The site on the ribosome maturation factor RimP from Nitrospina sp. poses a mixed chemical problem. It combines a helix bearing both nonpolar and basic side chains, a strand with backbone groups available for hydrogen bonding, and loops in which charged and hydrophobic residues lie side by side. A binder has to cover the nonpolar surfaces while finding partners for the polar groups it takes away from water. All structures and binding effects described here are predicted by computation, and none is a laboratory measurement.

Target sequence: MSRLTKIVEKNLLPEMVLMNIVEDPHGHLVRVVVDGERPITISETAELIRKIKASEDMMVEYPDGLRIEVTTPGLDQPLEEPFQYRKNRSRMLDIVFEDGEVNPKTVTGKVISANDCCVTVDHDGRELILDYSQIKTAKVKLEFN

Starting binder, a 77-residue minibinder: MTLKEIFEDALSKYDTVFQKYNVIQRIVAERGLDVQFRAIPADDDDDNRFILIFDVRYGDDTVEIELEYNADDDDDQ

A model of the two together, with the target as the first chain:
Amino acid sequence: MSRLTKIVEKNLLPEMVLMNIVEDPHGHLVRVVVDGERPITISETAELIRKIKASEDMMVEYPDGLRIEVTTPGLDQPLEEPFQYRKNRSRMLDIVFEDGEVNPKTVTGKVISANDCCVTVDHDGRELILDYSQIKTAKVKLEFN
Amino acid sequence: MTLKEIFEDALSKYDTVFQKYNVIQRIVAERGLDVQFRAIPADDDDDNRFILIFDVRYGDDTVEIELEYNADDDDDQ
Repeated sequence: MSRLTKIVEKNLLPEMVLMNIVEDPHGHLVRVVVDGERPITISETAELIRKIKASEDMMVEYPDGLRIEVTTPGLDQPLEEPFQYRKNRSRMLDIVFEDGEVNPKTVTGKVISANDCCVTVDHDGRELILDYSQIKTAKVKLEFN
Repeated sequence: MTLKEIFEDALSKYDTVFQKYNVIQRIVAERGLDVQFRAIPADDDDDNRFILIFDVRYGDDTVEIELEYNADDDDDQ
């Protein structure tokens, strides 16, 4: 875990989840990827940026300053946490998972529910319960009509 | 209607960034759209000004919505 990651984590607001930190190749810009059970407010976004820039750890590590952008996960980003499955209830997902056989399997299903261990999807009228440990990738399916 | 037409119509009814943010999030939720939100400092010298960017997608249809936010203006919420 990088020093920058530790600094950002210390300054997260309640209910924010740090998903990733992407540092610009030139080291002048950091993109902080956050998510949460509910949409992040504009005020929370601004407060997070100011809190990180004003922290003692940041002033010590980056005395010349650092530009900070805050984003939510990209539109093609796979789901990584149980709350992200809950947020996508009623959405179609493309899921690649392992069930103990040699080759991973793929299912497209609508999210019915998700708890801390498992997501339940409806695939053609049948419920499939997948433990998150079985899931290699899960993405919201692109809808083309 | 395209996403662009939907959001242009909906946003035209509101004046504040807070109201516009709320209507964007409401439409996204009601219609099951995909959204990515980004907040970018608008100026190196001012920690209170931000460019807010919403990339909204449904299938092949996309729209990018840009708003300017001044944190000082929202103290009166």

In the starting model, the binder's first strand pairs with the target backbone, F37 with target T72 and A39 with target V70. Binder Y21, F50, L52 and Y69 lie against the target helix that carries I42, A46 and I49. The binder loop from G32 to D34 meets target R91, and binder R57 forms a salt bridge with target D76. Substitutions always refer to the binder. Each candidate is made from, and compared with, the reference, meaning the best design so far, which is initially the starting binder.

Y58R is predicted to leave binding about unchanged. On the binder's second strand, the tyrosine rests against target E143, whereas the arginine only grazes target E143 and N145. A positive charge might be expected to suit a neighbouring glutamate, but no salt bridge forms. The original contact appears to contribute little in this design, and the reference keeps Y58.

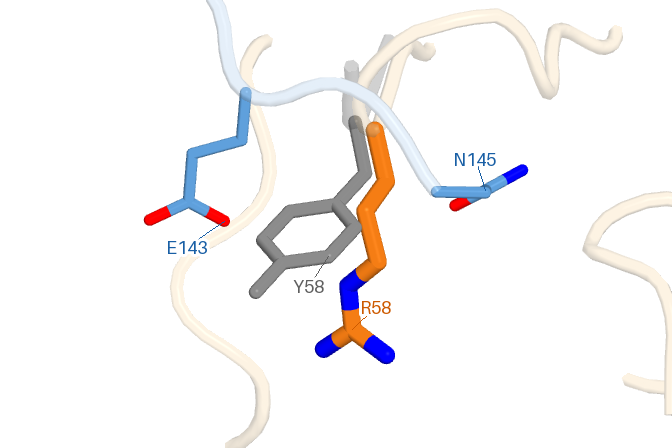
Y58R beside target E143 and N145, with the old side chain in gray, the new one in orange and target residues in blue, as in all the close-ups. Dashes in these pictures mark polar contacts in a single prediction; the text goes by what most predictions agree on, which may be fewer bonds.

For Y69F, the predicted effect is strongly negative. This third-strand position touches target I42 with either ring, so the local contacts do not explain the cost of removing the hydroxyl. The differences lie elsewhere: binder G32 and D34 lose their bonds to target R91, D34 turns to target L75, and binder Q25 leaves target P39. The hydroxyl may help to set the binder's fold or orientation. The tyrosine stays.

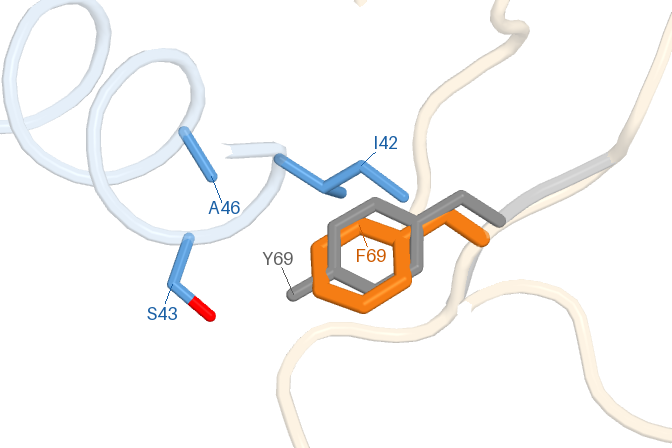
Y69F with target I42, S43 and A46.

D34Y is predicted to be harmless, though no more than that. The loop aspartate's salt bridge to target R91 gives way to a tyrosine that hydrogen-bonds to the backbone of target G74 and lies against G74, L75 and V140. Binder G32 and R57 lose hydrogen bonds to the target, and binder Q36 separates from target L75. The new nonpolar contact plausibly offsets these losses, which suggests that the salt bridge is replaceable. The reference is unchanged.

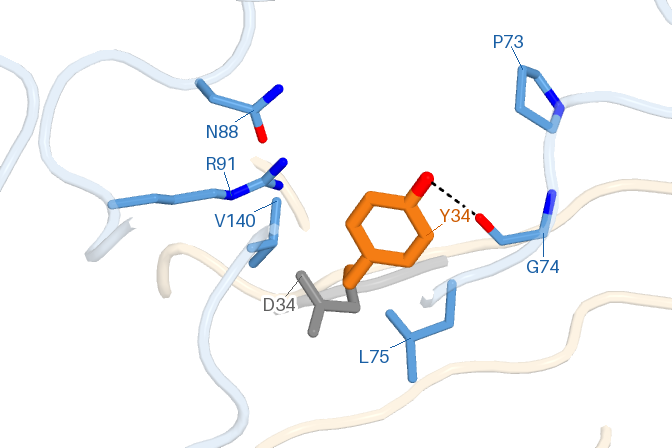
D34Y with target P73, G74, L75, N88, R91 and V140.

The candidate D34N+I40F+L52F is predicted to bind more tightly. In the loop, binder N34 replaces the salt bridge to target R91 with a neutral hydrogen bond and also touches target L142. On the first strand, F40 contacts target E69 as the isoleucine did. On the second, F52 retains the leucine's contact with target I42 and extends to T45, as suits a larger, flat side chain covering a helix face. Nearby, binder P41 moves from target R67 and I68 to I49. Better coverage of the helix is a plausible cause, but no single substitution can be credited. All three are carried forward in the new reference.

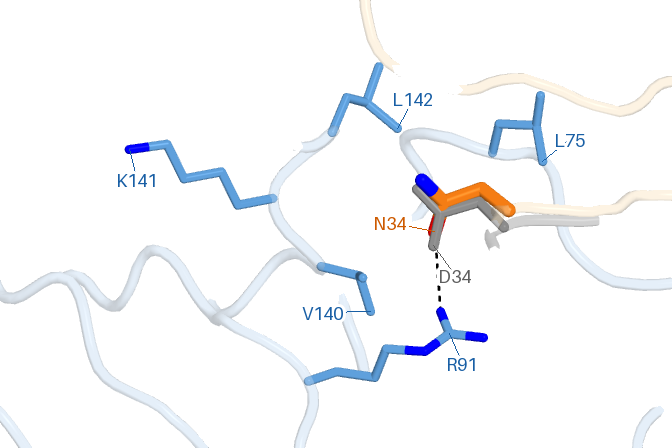
D34N with target L75, R91, V140, K141 and L142.

With F37L, the predicted effect is neutral. The leucine preserves this first-strand position's backbone hydrogen bonds to target T72 and its contact with T45, while exchanging side-chain contact with T72 for I42. Neighbours adjust: binder F18 reaches target I42 as binder Y69 leaves it. An aromatic ring thus seems unnecessary here if another hydrophobic side chain takes its place and the strands stay paired. The reference retains F37.

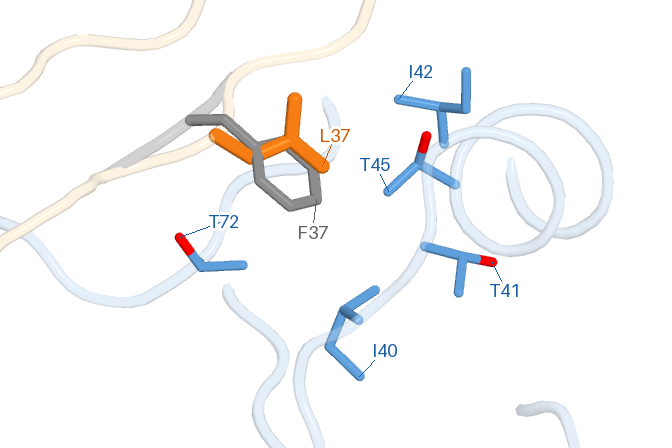
F37L with target I40, T41, I42, T45 and T72.

L33E makes the binder much less likely to bind, by the model. The backbone of this loop leucine hydrogen-bonds to target R91; the glutamate loses that bond and makes only glancing contact with target R91 and L142. Placing an acid near the arginine yields no salt bridge. Since a side-chain change removes a backbone interaction, the leucine may serve to hold the loop in shape. It is kept.

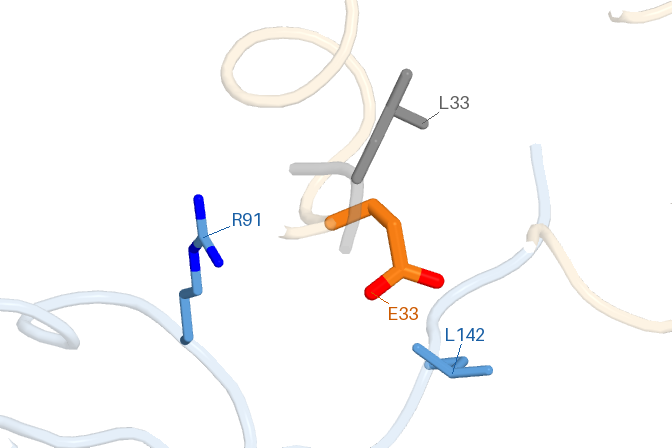
L33E with target R91 and L142.

G32P+Q36N+F52L is predicted to impair binding. In the loop, P32 gains contact with target E143, although proline restricts the backbone and binder L33 loses its bond to target R91. On the first strand, Q36 hydrogen-bonds to the backbone of target T72 and lies along P73, G74 and L75, while N36, shorter by a methylene, makes no lasting contact. The adjacent binder F37 also loses its backbone bonds to target T72. L52 touches target I42 but no longer T45. New bonds from binder A29 and N34 do not appear to compensate. Disrupted strand pairing is a likely contributor, although the substitutions cannot be separated, and none is adopted.

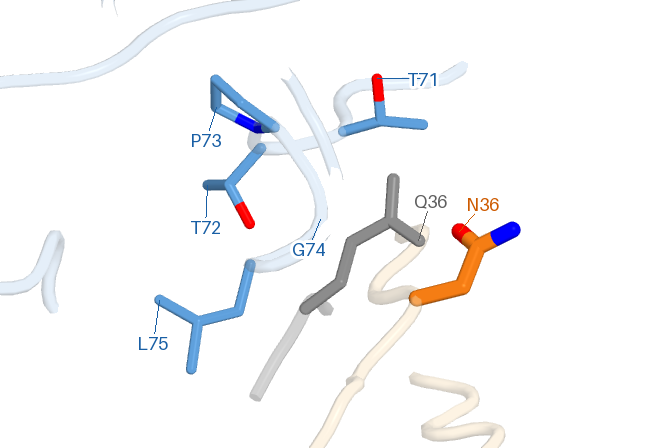
Q36N with target T71, T72, P73, G74 and L75.

F50R is predicted to be very harmful. The second-strand phenylalanine lies across target A46, I49 and R50. The arginine still reaches A46 and I49, but loses contact with the target's R50, and binder D47 loses its backbone bond to that residue. A charged group is probably a poor substitute for a ring on this largely nonpolar patch, particularly beside another positive charge. The reference keeps the phenylalanine.

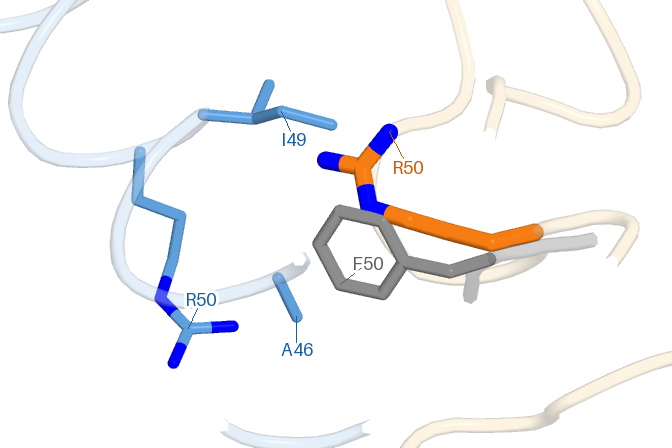
Binder F50R with target A46, I49 and R50.

The combination F37K+P41D+Y58D is predicted to bind more weakly. K37 maintains the backbone pairing with target T72 but gives up T45, which both phenylalanine and leucine cover. Further along the first strand, D41 trades the proline's nonpolar contact with target I49 for a salt bridge to K53, and binder D44 loses its own bond to K53. D58 scarcely reaches the like-charged target E143, whereas Y58 in this reference touches it and hydrogen-bonds to target N145. The new salt bridge seems insufficient to repay the lost contacts, and the set is discarded.

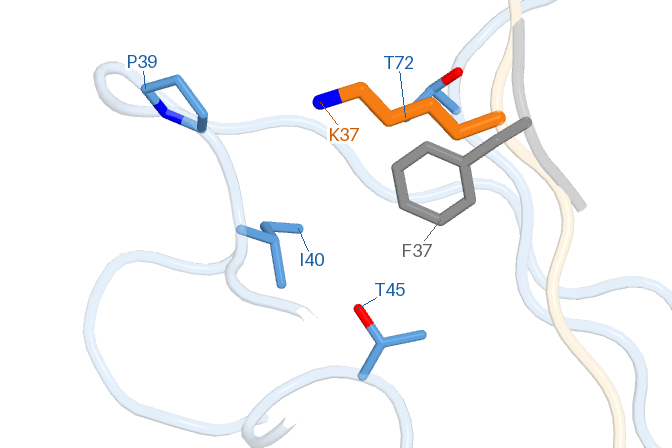
F37K with target P39, I40, T45 and T72.

D46N+G59V+D74E produces no appreciable change in predicted binding. Binder D46, in a loop, only brushes target K53, and N46 has no persistent partner. Loop residue 59 stays at the fringe of the target's C-terminal tail, near L142, as either glycine or valine. Position 74, in the binder's third helix, is off the interface with either acid. Their peripheral locations probably account for the tolerance, and the reference stands.

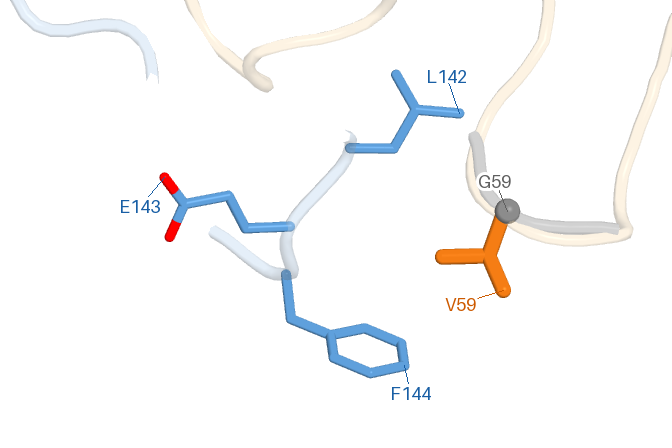
G59V with target L142, E143 and F144.

The predicted effect of F50E is negative. The glutamate forms a salt bridge with target R50 and still touches A46, but leaves I49; binder N48 gains a backbone bond to target R50. The penalty is milder than with arginine, consistent with a better match of charges. Even so, the ion pair apparently cannot replace a ring that spans the patch, and binder F50 remains.

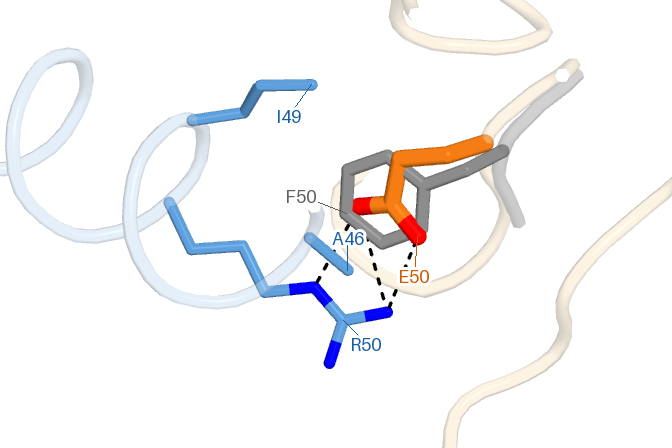
Binder F50E with target A46, I49 and R50.

Y21L+F50I+Y58H is less likely to bind than the reference, by the model. In the binder's second helix, L21 keeps contact with target I42 but loses T41 and cannot supply the tyrosine's hydrogen bond to the backbone of target I40. Binder I50 covers target A46 and I49 without extending to R50. H58 still meets target E143 but lacks the hydrogen bonds to N145. Each smaller side chain gives something up, so the loss cannot be assigned to one of them. None is retained.

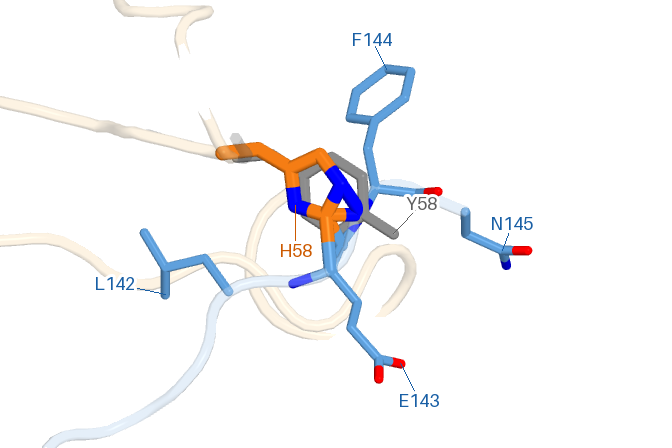
Y58H with target L142, E143, F144 and N145.

V28E+L33W+F52Y is predicted to impair binding severely. In the second helix, E28 reaches target L75, which the valine does not, bringing an acid to a hydrophobic side chain. The bulky W33 loses the loop's backbone bond to target R91 and only skims L75. Y52 keeps the contacts with target I42 and T45 and adds hydrogen bonds to both, while binder N34, Q36 and F37 each lose an interaction. The result fits the sensitivity of position 33 seen with glutamate, but does not show whether Y52 alone would be tolerated. The reference is unaltered.

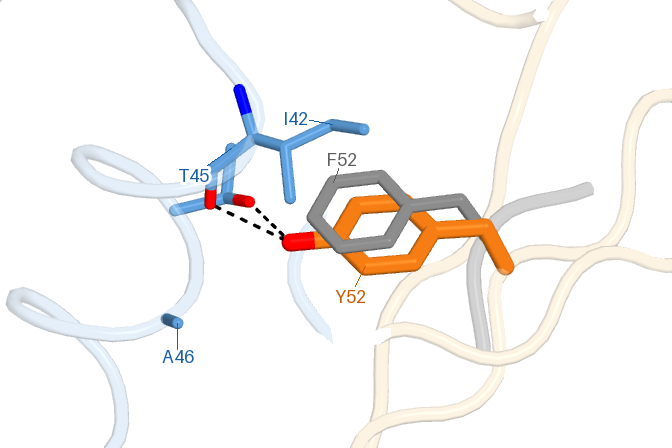
F52Y with target I42, T45 and A46.

Y21Q is predicted to improve binding. The glutamine preserves the tyrosine's contacts with target T41 and I42 and its hydrogen bond to the backbone of target I40, and adds one to the backbone of I42. A flexible amide that can both donate and accept plausibly suits these groups at the start of the target helix better than a hydroxyl does, or than leucine, which can do neither. Elsewhere, binder L3 and I6 now contact target F144, and binder R31 pairs with its backbone. This engagement of the tail may contribute, although its link to position 21 is unclear. The candidate becomes the reference.

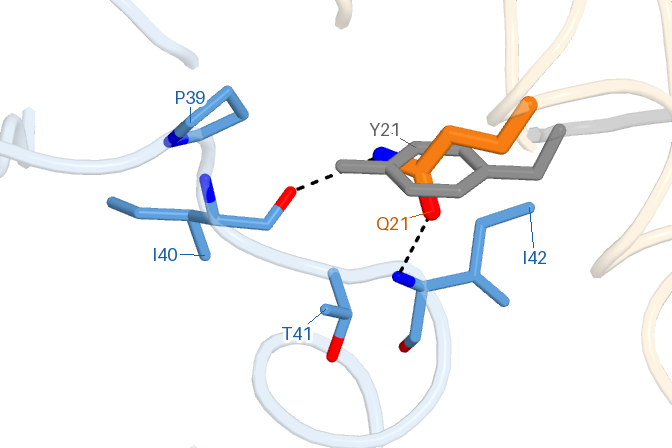
Y21Q with target P39, I40, T41 and I42.

For R57Y, the model gives a large negative effect on binding. The second-strand arginine offers a hydrocarbon stem to target L75 and a positive tip to D76. Tyrosine reproduces the first interaction but forfeits the salt bridge. The contacts of binder L3, I6 and R31 with target F144 are lost too, suggesting that the ion pair helps to position this side of the binder. R57 is kept.

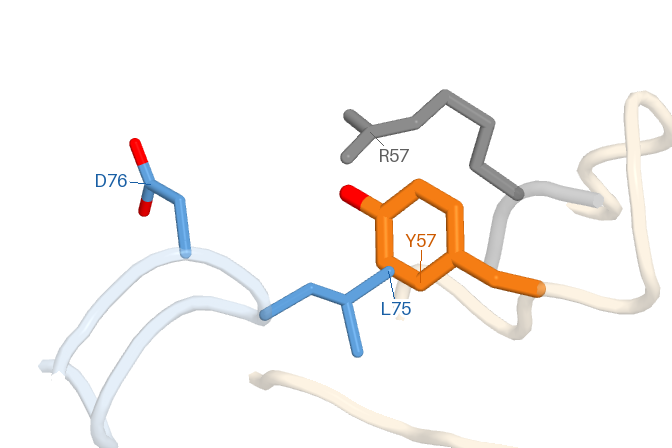
R57Y with target L75 and D76.

G32K is predicted to be harmful. In this reference, the loop glycine makes backbone hydrogen bonds to target R91 and E143. The lysine keeps the bond to R91 and lies against that residue, but loses the E143 pairing and brings its charge near target K110. Binder L3, I6 and R31 again lose their interactions with target F144. Charge repulsion and the loss of glycine's backbone freedom could both contribute, and the glycine stays.

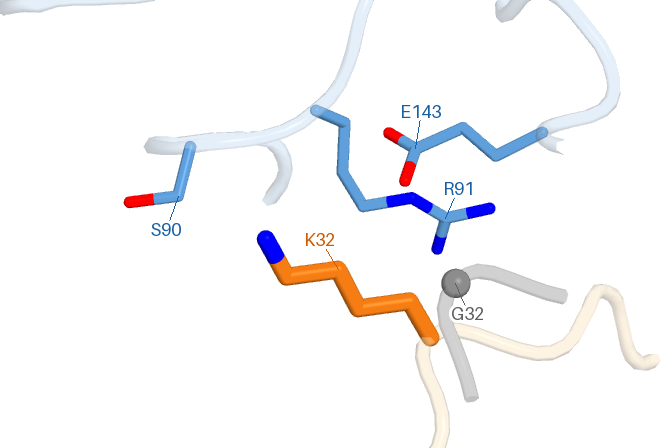
G32K with target S90, R91 and E143.

R31D+D47Y+F52I is predicted to bind far more weakly. In the second helix, R31 rests against target F144 and hydrogen-bonds with the backbone of F144 and N145, whereas D31 makes only marginal contact with the like-charged target E143. Binder L3, I6 and L33 also lose F144. In the loop between the first two strands, Y47 keeps the backbone bond to target R50 but replaces the salt bridge to K53 with a hydrogen bond and side-chain contact. I52 touches target I42 and, like leucine, misses T45. Release of the tail is the most conspicuous change, though the individual effects are unresolved. The set is not carried forward.

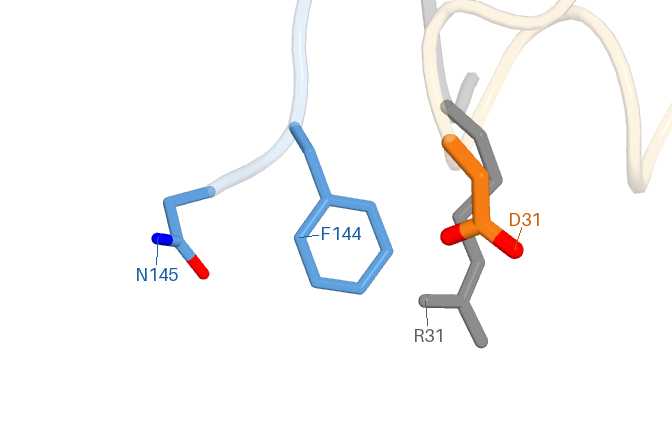
R31D with target F144 and N145.

The best design overall is therefore Y21Q+D34N+I40F+L52F. It is predicted to bind much more tightly than the starting binder, and its interface is modelled with confidence.

Final sequence: MTLKEIFEDALSKYDTVFQKQNVIQRIVAERGLNVQFRAFPADDDDDNRFIFIFDVRYGDDTVEIELEYNADDDDDQ

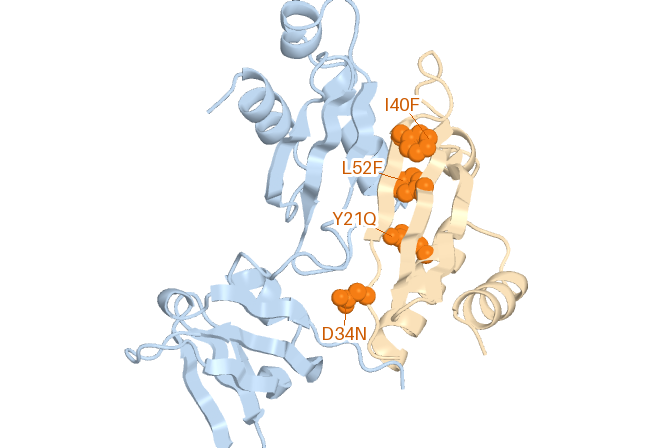
The whole final complex, with the target in pale blue, the binder in pale orange and the side chains that differ from the start as orange spheres.

For this target, the predictions favor a binder strand paired with target V70 and T72, with a hydrophobic side chain at binder position 37, either phenylalanine or leucine, and Q36 lying along target P73 to L75. Against the target helix they favor aromatic coverage: F50 over target A46, I49 and R50, Y69 with its hydroxyl intact, and, on the evidence of combined substitutions only, F52 over target I42 and T45. Position 21 is best served by a glutamine that bonds to the backbone of target I40 and I42. On the loop side, the preferred residues are R57 opposite target L75 and D76, and G32 and L33 presenting their backbone to target R91, with L3, I6, R31 and L33 gathered around target F144. Positions 34 and 58 appear more permissive, as do the peripheral 46, 59 and 74. The changes to avoid are a charge of either sign at 50, an acid at 33, a lysine at 32, and loss of the positive charge at 57. More generally, the model does not reward a new salt bridge that comes at the expense of nonpolar coverage of the target helix.